User: The target is the biotin carboxyl carrier protein of acetyl-CoA carboxylase from an Armatimonadota bacterium: MSDTKKQIERLVRLLDEHGLTGLRVRDGDRIIEVRRDLAQAGAPAVGQSPAAESEPDGVPVPSPMVGVFYRQPSPDEPHYVEVGDRIERGQVIGLIEAMKVFNEVESPVAGIVTAVLAESGALVQEGDPIMLVRTTG
The starting nanobody is: EVQLQESGGGLVQAGGSLRLSCAASGRTYGIPIMGWFRQAPGKEREFVAEIRLFTGDTYYADSVKGRFTISRDNAKNTVYLQMNSLKPEDTAVYYCAAFSALAGTYAYWGQGTQVTVSS

Folding the sequences together gives this model.
């Protein structure tokens, strides 16, 4: 067992620490190269910039109250809306249940549903975004 | 409309166990919760247990907590009540019920099944 294992571990750590996709190091008459560009990821937290502050795609529809969100009235039924659907202001898009009081959630805007952020059965807080709606159009 | 049919009732000795079943058939539209109630002779019907069909979350009356377990078999549209450590005071007609989200209450009821616990 040589120190080569330790060197490799250190190189991997440097790759991770600096967000690099590869390193090449000469150790005497040999060269050690470590790459990671084939996996996807790397991009990761470090390289991914970030920043990438992804722009939210659409206007958030907030939960009007704390409770359990449901995308449909019962498990055997279709969802009120799906991503890609056009919806109207006032259209029922889900239910919020608190202590067995089931309240319809209506969209405050018209547009295209671009994301559904809460799943059926999830606890949501007042103001939590349930879905995104693109109102331009 | 949903139809509920209970089964599994009977006579059992104190300390014993019994499992009730409630088969739901027909349209289960707008039913997010199912539950069990019971009514002893000369008494008002009382809540026993309920299960939320989306999450599996359960709730129990204090008198049965730790002894009874409500569960659901999604594939069979069936709800169960496992009753352990039965006591004579558990003697009652047990009703399956379905909560209608539209009505805001338990709107559908089975015919009931008798459970008798002998001392």
Where is the site?

Advisor: It spans the target's strand residues Tyr70, Leu95, Glu97, Phe102, Glu104 and Gly121, and loop residues Gln72 through Pro78, Lys100 and Ser120. Numbering is sequential along each chain, not an antibody scheme. All structures and binding effects here are model predictions, with no experiment behind them.

User: What does T28N+R52F do to the nanobody?

Advisor: Predicted binding is reduced. Neither the start nor this mutant docks convincingly, so contacts cannot tell us whether the CDR1 or CDR2 replacement is responsible.

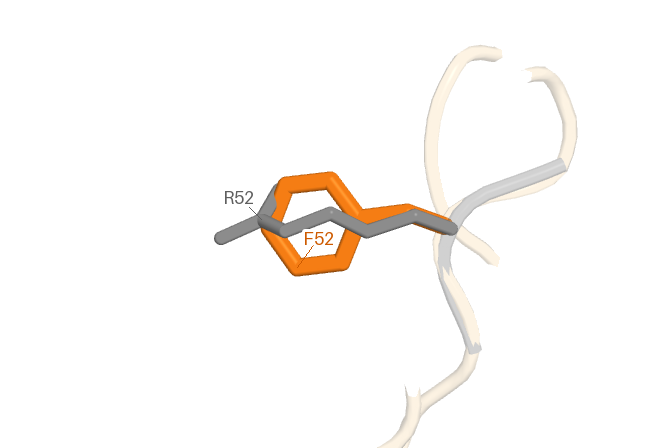
R52F with the old binder laid onto the new pose and no target residue near enough to draw; close-ups show old side chains gray, new ones orange and target residues blue. These views use one predicted model apiece and draw its polar contacts as dashes; some don't hold up in repeat predictions, and the text doesn't count them.

User: And G30S+L53I?

Advisor: Predicted affinity is lower. The pair adds a side chain in CDR1 and reshapes one in CDR2, but the pose is still too uncertain to interpret.

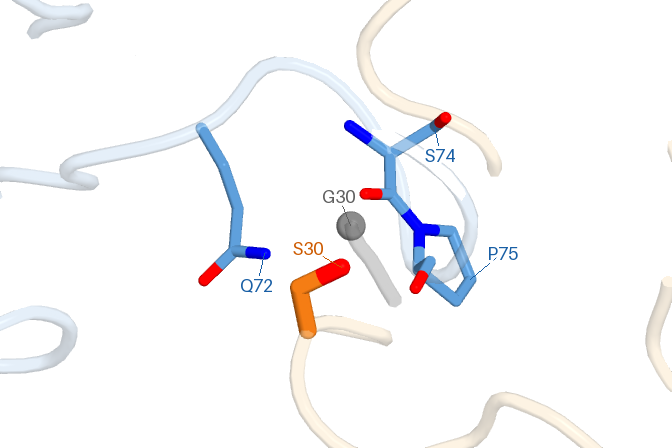
G30S near target Gln72, Ser74 and Pro75, with the old binder laid onto the new pose.

User: What about F54T?

Advisor: Predicted binding is reduced again. A CDR2 aromatic ring gives way to a small polar group, with no reliable pose to explain the effect. The start remains the running best.

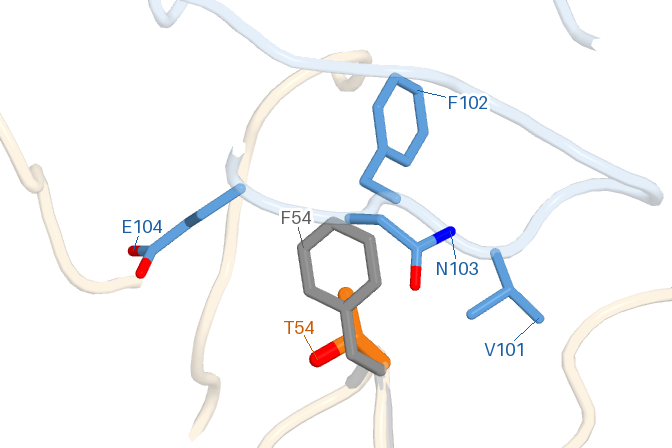
F54T near target Val101, Phe102, Asn103 and Glu104, with the old binder laid onto the new pose.

User: How does S100H fare?

Advisor: Predicted binding is greatly improved, and this becomes the running best. The nanobody now docks in a credible pose, yet its His100 makes no lasting contact with the target. The effect may be indirect, perhaps through the shape of CDR3.

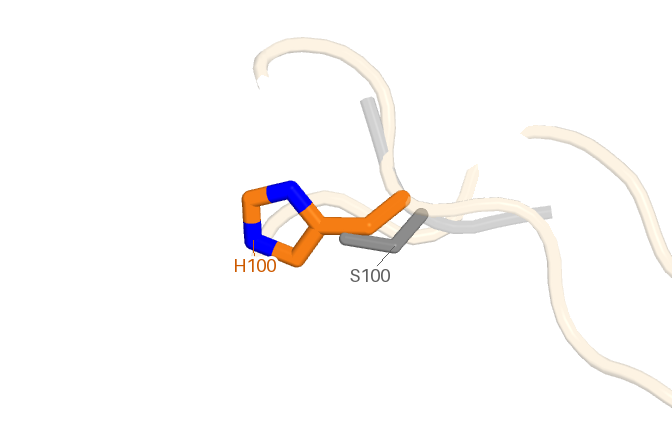
S100H, with no target residue near enough to draw.

User: What does L53K do?

Advisor: It lowers predicted affinity. Leu53 in CDR2 rests against the target's Pro75; lysine keeps that contact and adds a salt bridge to target Asp76. An exposed ion pair may not repay the cost of shedding water, and leucine probably suits the proline ring better.

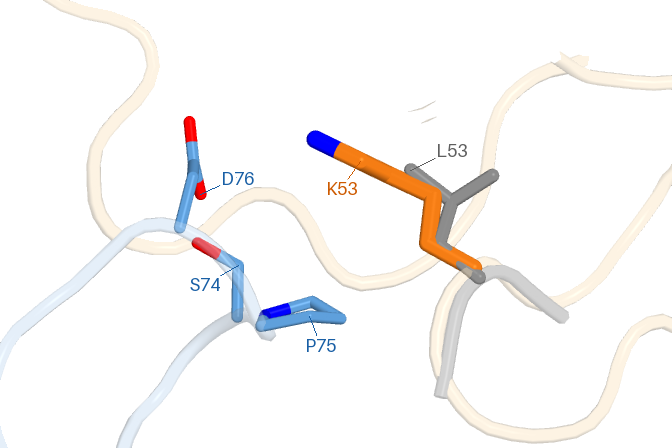
L53K with target Ser74, Pro75 and Asp76.

User: And Y29R?

Advisor: Predicted binding is essentially unchanged, so the running best stays. Tyrosine and arginine at this CDR1 position both lie against the target's Glu77, and no salt bridge forms despite the opposite charges.

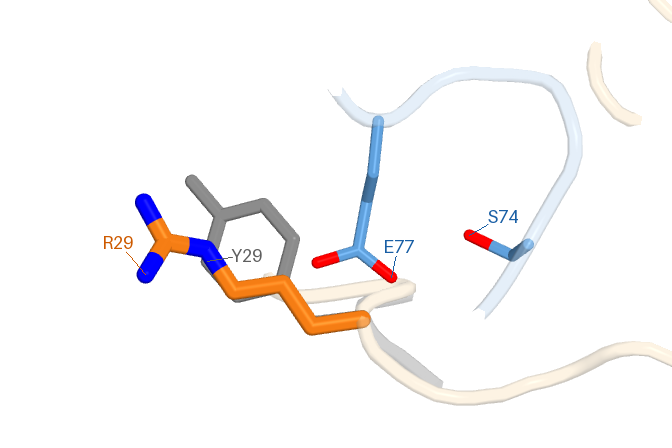
Y29R with target Ser74 and Glu77.

User: What happens with P32A?

Advisor: Predicted binding is improved, and Ala32 joins His100 in the running best. Like proline, this CDR1 alanine touches the target's Phe102. Elsewhere, binder Tyr29 gains contact with target Pro73, binder Gly30 loses its backbone hydrogen bond to target Glu77, and binder Phe54 leaves target Pro73 and Ser120. These shifts do not clearly explain the gain; removing proline's constraint may let the loop settle more comfortably.

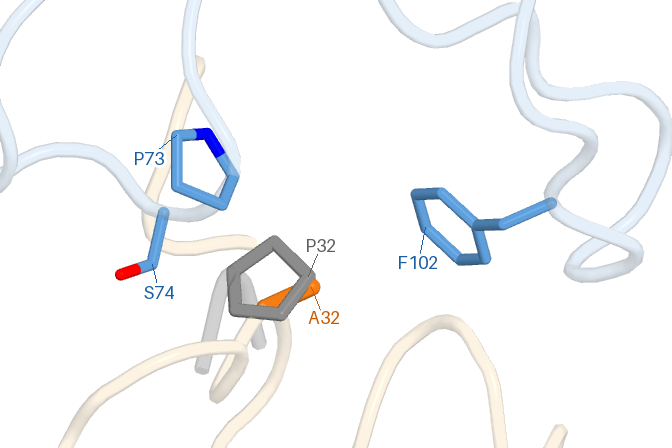
P32A with target Pro73, Ser74 and Phe102.

User: What about G30S alone?

Advisor: Predicted affinity is much lower. The backbone of binder Gly30 hydrogen-bonds to the target's Ser74, and with serine there is no longer a dependable pose. Such a close approach may leave no room for a side chain, or require backbone angles that favor glycine.

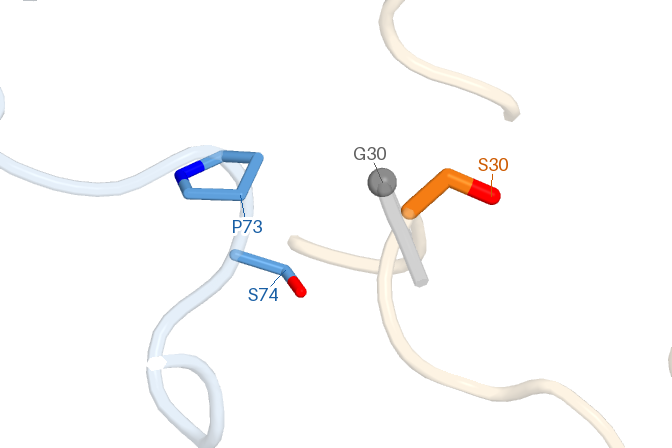
G30S laid onto the earlier design's pose, with target Pro73 and Ser74.

User: And Y29R+F54I?

Advisor: Predicted affinity is higher, and both replacements enter the running best. Binder Arg29 gives up tyrosine's contact with target Pro73 but now forms a salt bridge with target Glu77. Binder Ile54 covers the same target residues as phenylalanine: Tyr70, Gln72, Ser74 and Pro75.

Nearby, binder Gly30 regains its bond to target Glu77, binder Ile33 meets target Phe102, and binder Thr55 meets target Tyr70. Neither replacement can take the credit alone, since the earlier Y29R mutant still had Pro32.

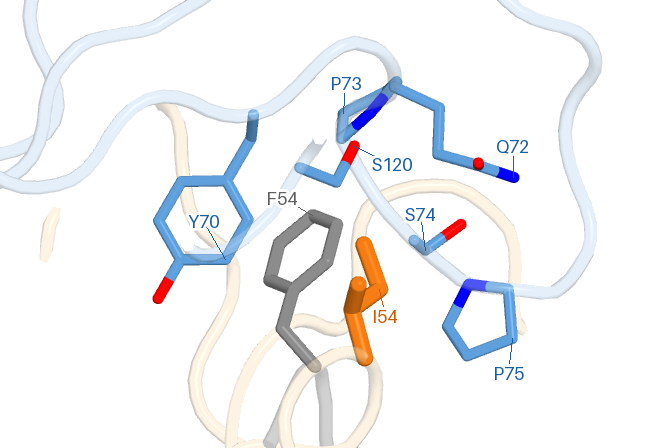
F54I with target Tyr70, Gln72, Pro73, Ser74, Pro75 and Ser120.

User: What does A32M do?

Advisor: It leaves predicted binding about unchanged and is not kept. Methionine reaches beyond the target's Phe102 to Tyr70 and Pro73, and binder Arg29 also touches that proline. Binder Gly30 trades its hydrogen bonds to target Ser74 and Glu77 for one to the Pro73 backbone. The extra packing and lost bonds plausibly cancel.

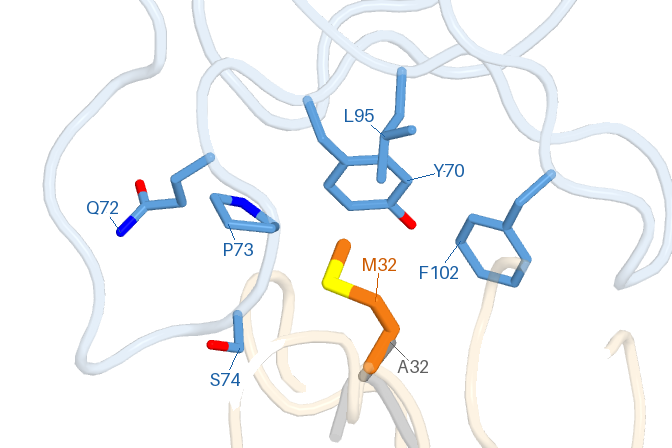
A32M with target Tyr70, Gln72, Pro73, Ser74, Leu95 and Phe102.

User: How about R52Y?

Advisor: Predicted binding is sharply reduced. Arg52 in CDR2 lies against the target's Glu97 and forms a salt bridge with it, whereas the tyrosine mutant has no trustworthy pose. A neutral ring cannot replace that charge pairing, which suggests the bridge helps anchor the nanobody.

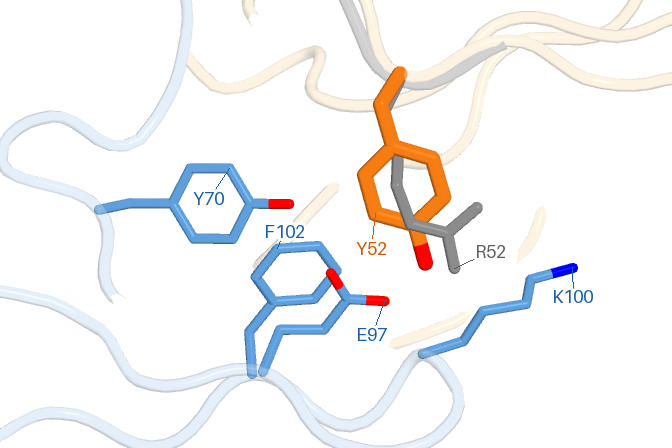
R52Y laid onto the earlier design's pose, with target Tyr70, Glu97, Lys100 and Phe102.

User: And D57I+L102F?

Advisor: Predicted binding is effectively unchanged, and neither is carried forward. Position 57 in CDR2 has no persistent target contact with either side chain. In CDR3, Leu102 only grazes the target's Leu95 and Glu104, while phenylalanine sits against target Pro73 and Leu95. Binder Thr55 also reaches target Gly121, but the added contact brings no evident benefit.

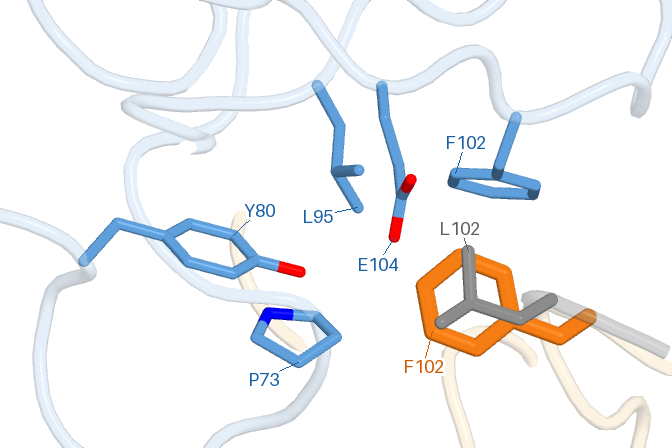
L102F with target Pro73, Tyr80, Leu95, Phe102 and Glu104.

User: What comes of A32M+R52N?

Advisor: Predicted affinity is lower. Binder Met32 again spans the target's Tyr70, Pro73 and Phe102, and binder Gly30 loses its bond to target Glu77. Binder Asn52 hydrogen-bonds to target Tyr70 in place of arginine's salt bridge to Glu97. Since A32M alone is neutral, losing the arginine is the likelier cause.

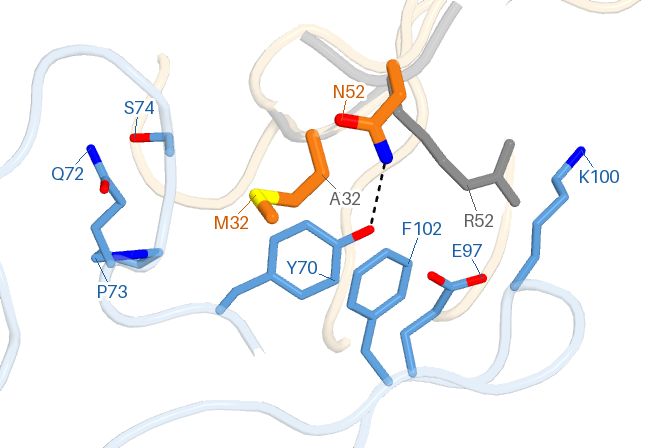
A32M+R52N with target Tyr70, Gln72, Pro73, Ser74, Glu97, Lys100 and Phe102.

User: What about A32F?

Advisor: Predicted binding is greatly reduced. Besides the target's Phe102, the ring contacts Tyr70, Pro73, Ser74, Pro75 and Leu95, and binder Thr55 reaches target Gly121. However, binder Gly30 loses its bonds to target Ser74 and Glu77, and binder Ile54 lifts off Ser74. The rigid ring seems to wedge the loops apart, where flexible methionine can adapt.

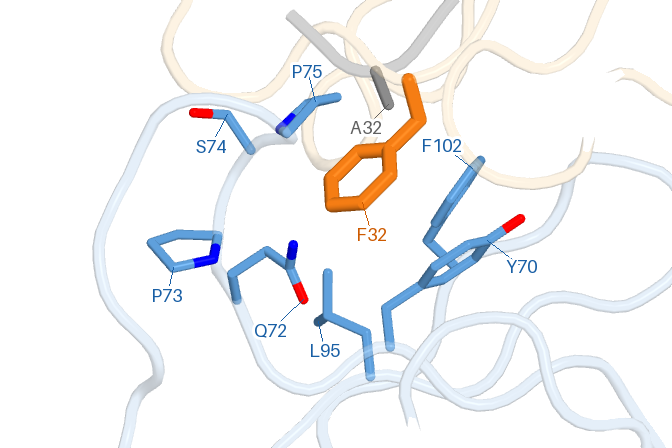
A32F with target Tyr70, Gln72, Pro73, Ser74, Pro75, Leu95 and Phe102.

User: And G30E+L53F?

Advisor: Predicted affinity is far lower, so the running best stands. Beforehand, binder Gly30 bonds to target Ser74 and Glu77, and binder Leu53 rests on target Pro75; afterwards, the pose is unreliable. Glutamate brings bulk and negative charge near an acidic loop. That fits the G30S result, although Phe53 may also contribute.

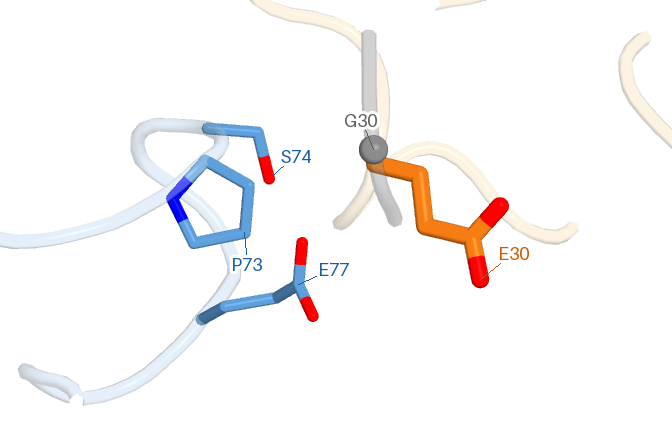
G30E laid onto the earlier design's pose, with target Pro73, Ser74 and Glu77.

User: Which design is best overall?

Advisor: The one carrying Y29R+P32A+F54I+S100H, whose interface is confidently modelled and whose predicted binding is greatly improved over the start: EVQLQESGGGLVQAGGSLRLSCAASGRTRGIAIMGWFRQAPGKEREFVAEIRLITGDTYYADSVKGRFTISRDNAKNTVYLQMNSLKPEDTAVYYCAAFHALAGTYAYWGQGTQVTVSS

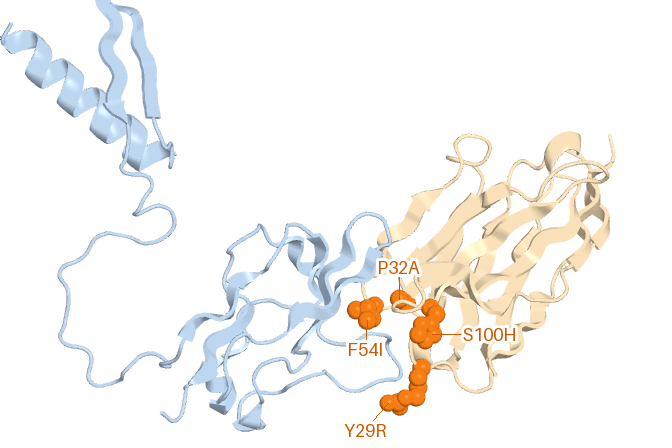
The whole final complex, with the target pale blue, the binder pale orange and side chains that differ from the start as orange spheres.

User: What does this target want from a binder?

Advisor: The predictions favor a close fit to the target's Ser74 to Glu77 loop. On the binder, that means glycine at 30 for backbone hydrogen bonds, Thr28 bonding to target Asp76, and Arg29 pairing with target Glu77. Nonpolar Leu53 and Ile54 cover target Pro75, helped by framework Asn74, while Ile54 and Thr55 meet target Tyr70.

The target's Phe102 takes nonpolar partners: the binder's small Ala32, plus Ile33, Phe99 and Ala101. Charges are matched beside it, binder Arg52 with target Glu97 and binder Glu50 with target Lys100. Histidine is favored at binder position 100, apparently indirectly. Several of these positions, including 33, 50 and 99, are never varied, so their roles rest on modelled contacts alone.

The predictions argue against a side chain at binder position 30, an aromatic ring at 32, a neutral residue at 52 and lysine at 53. Extra contacts do not appear to help when they disturb the backbone hydrogen bonds or displace the salt bridge to the target's Glu97.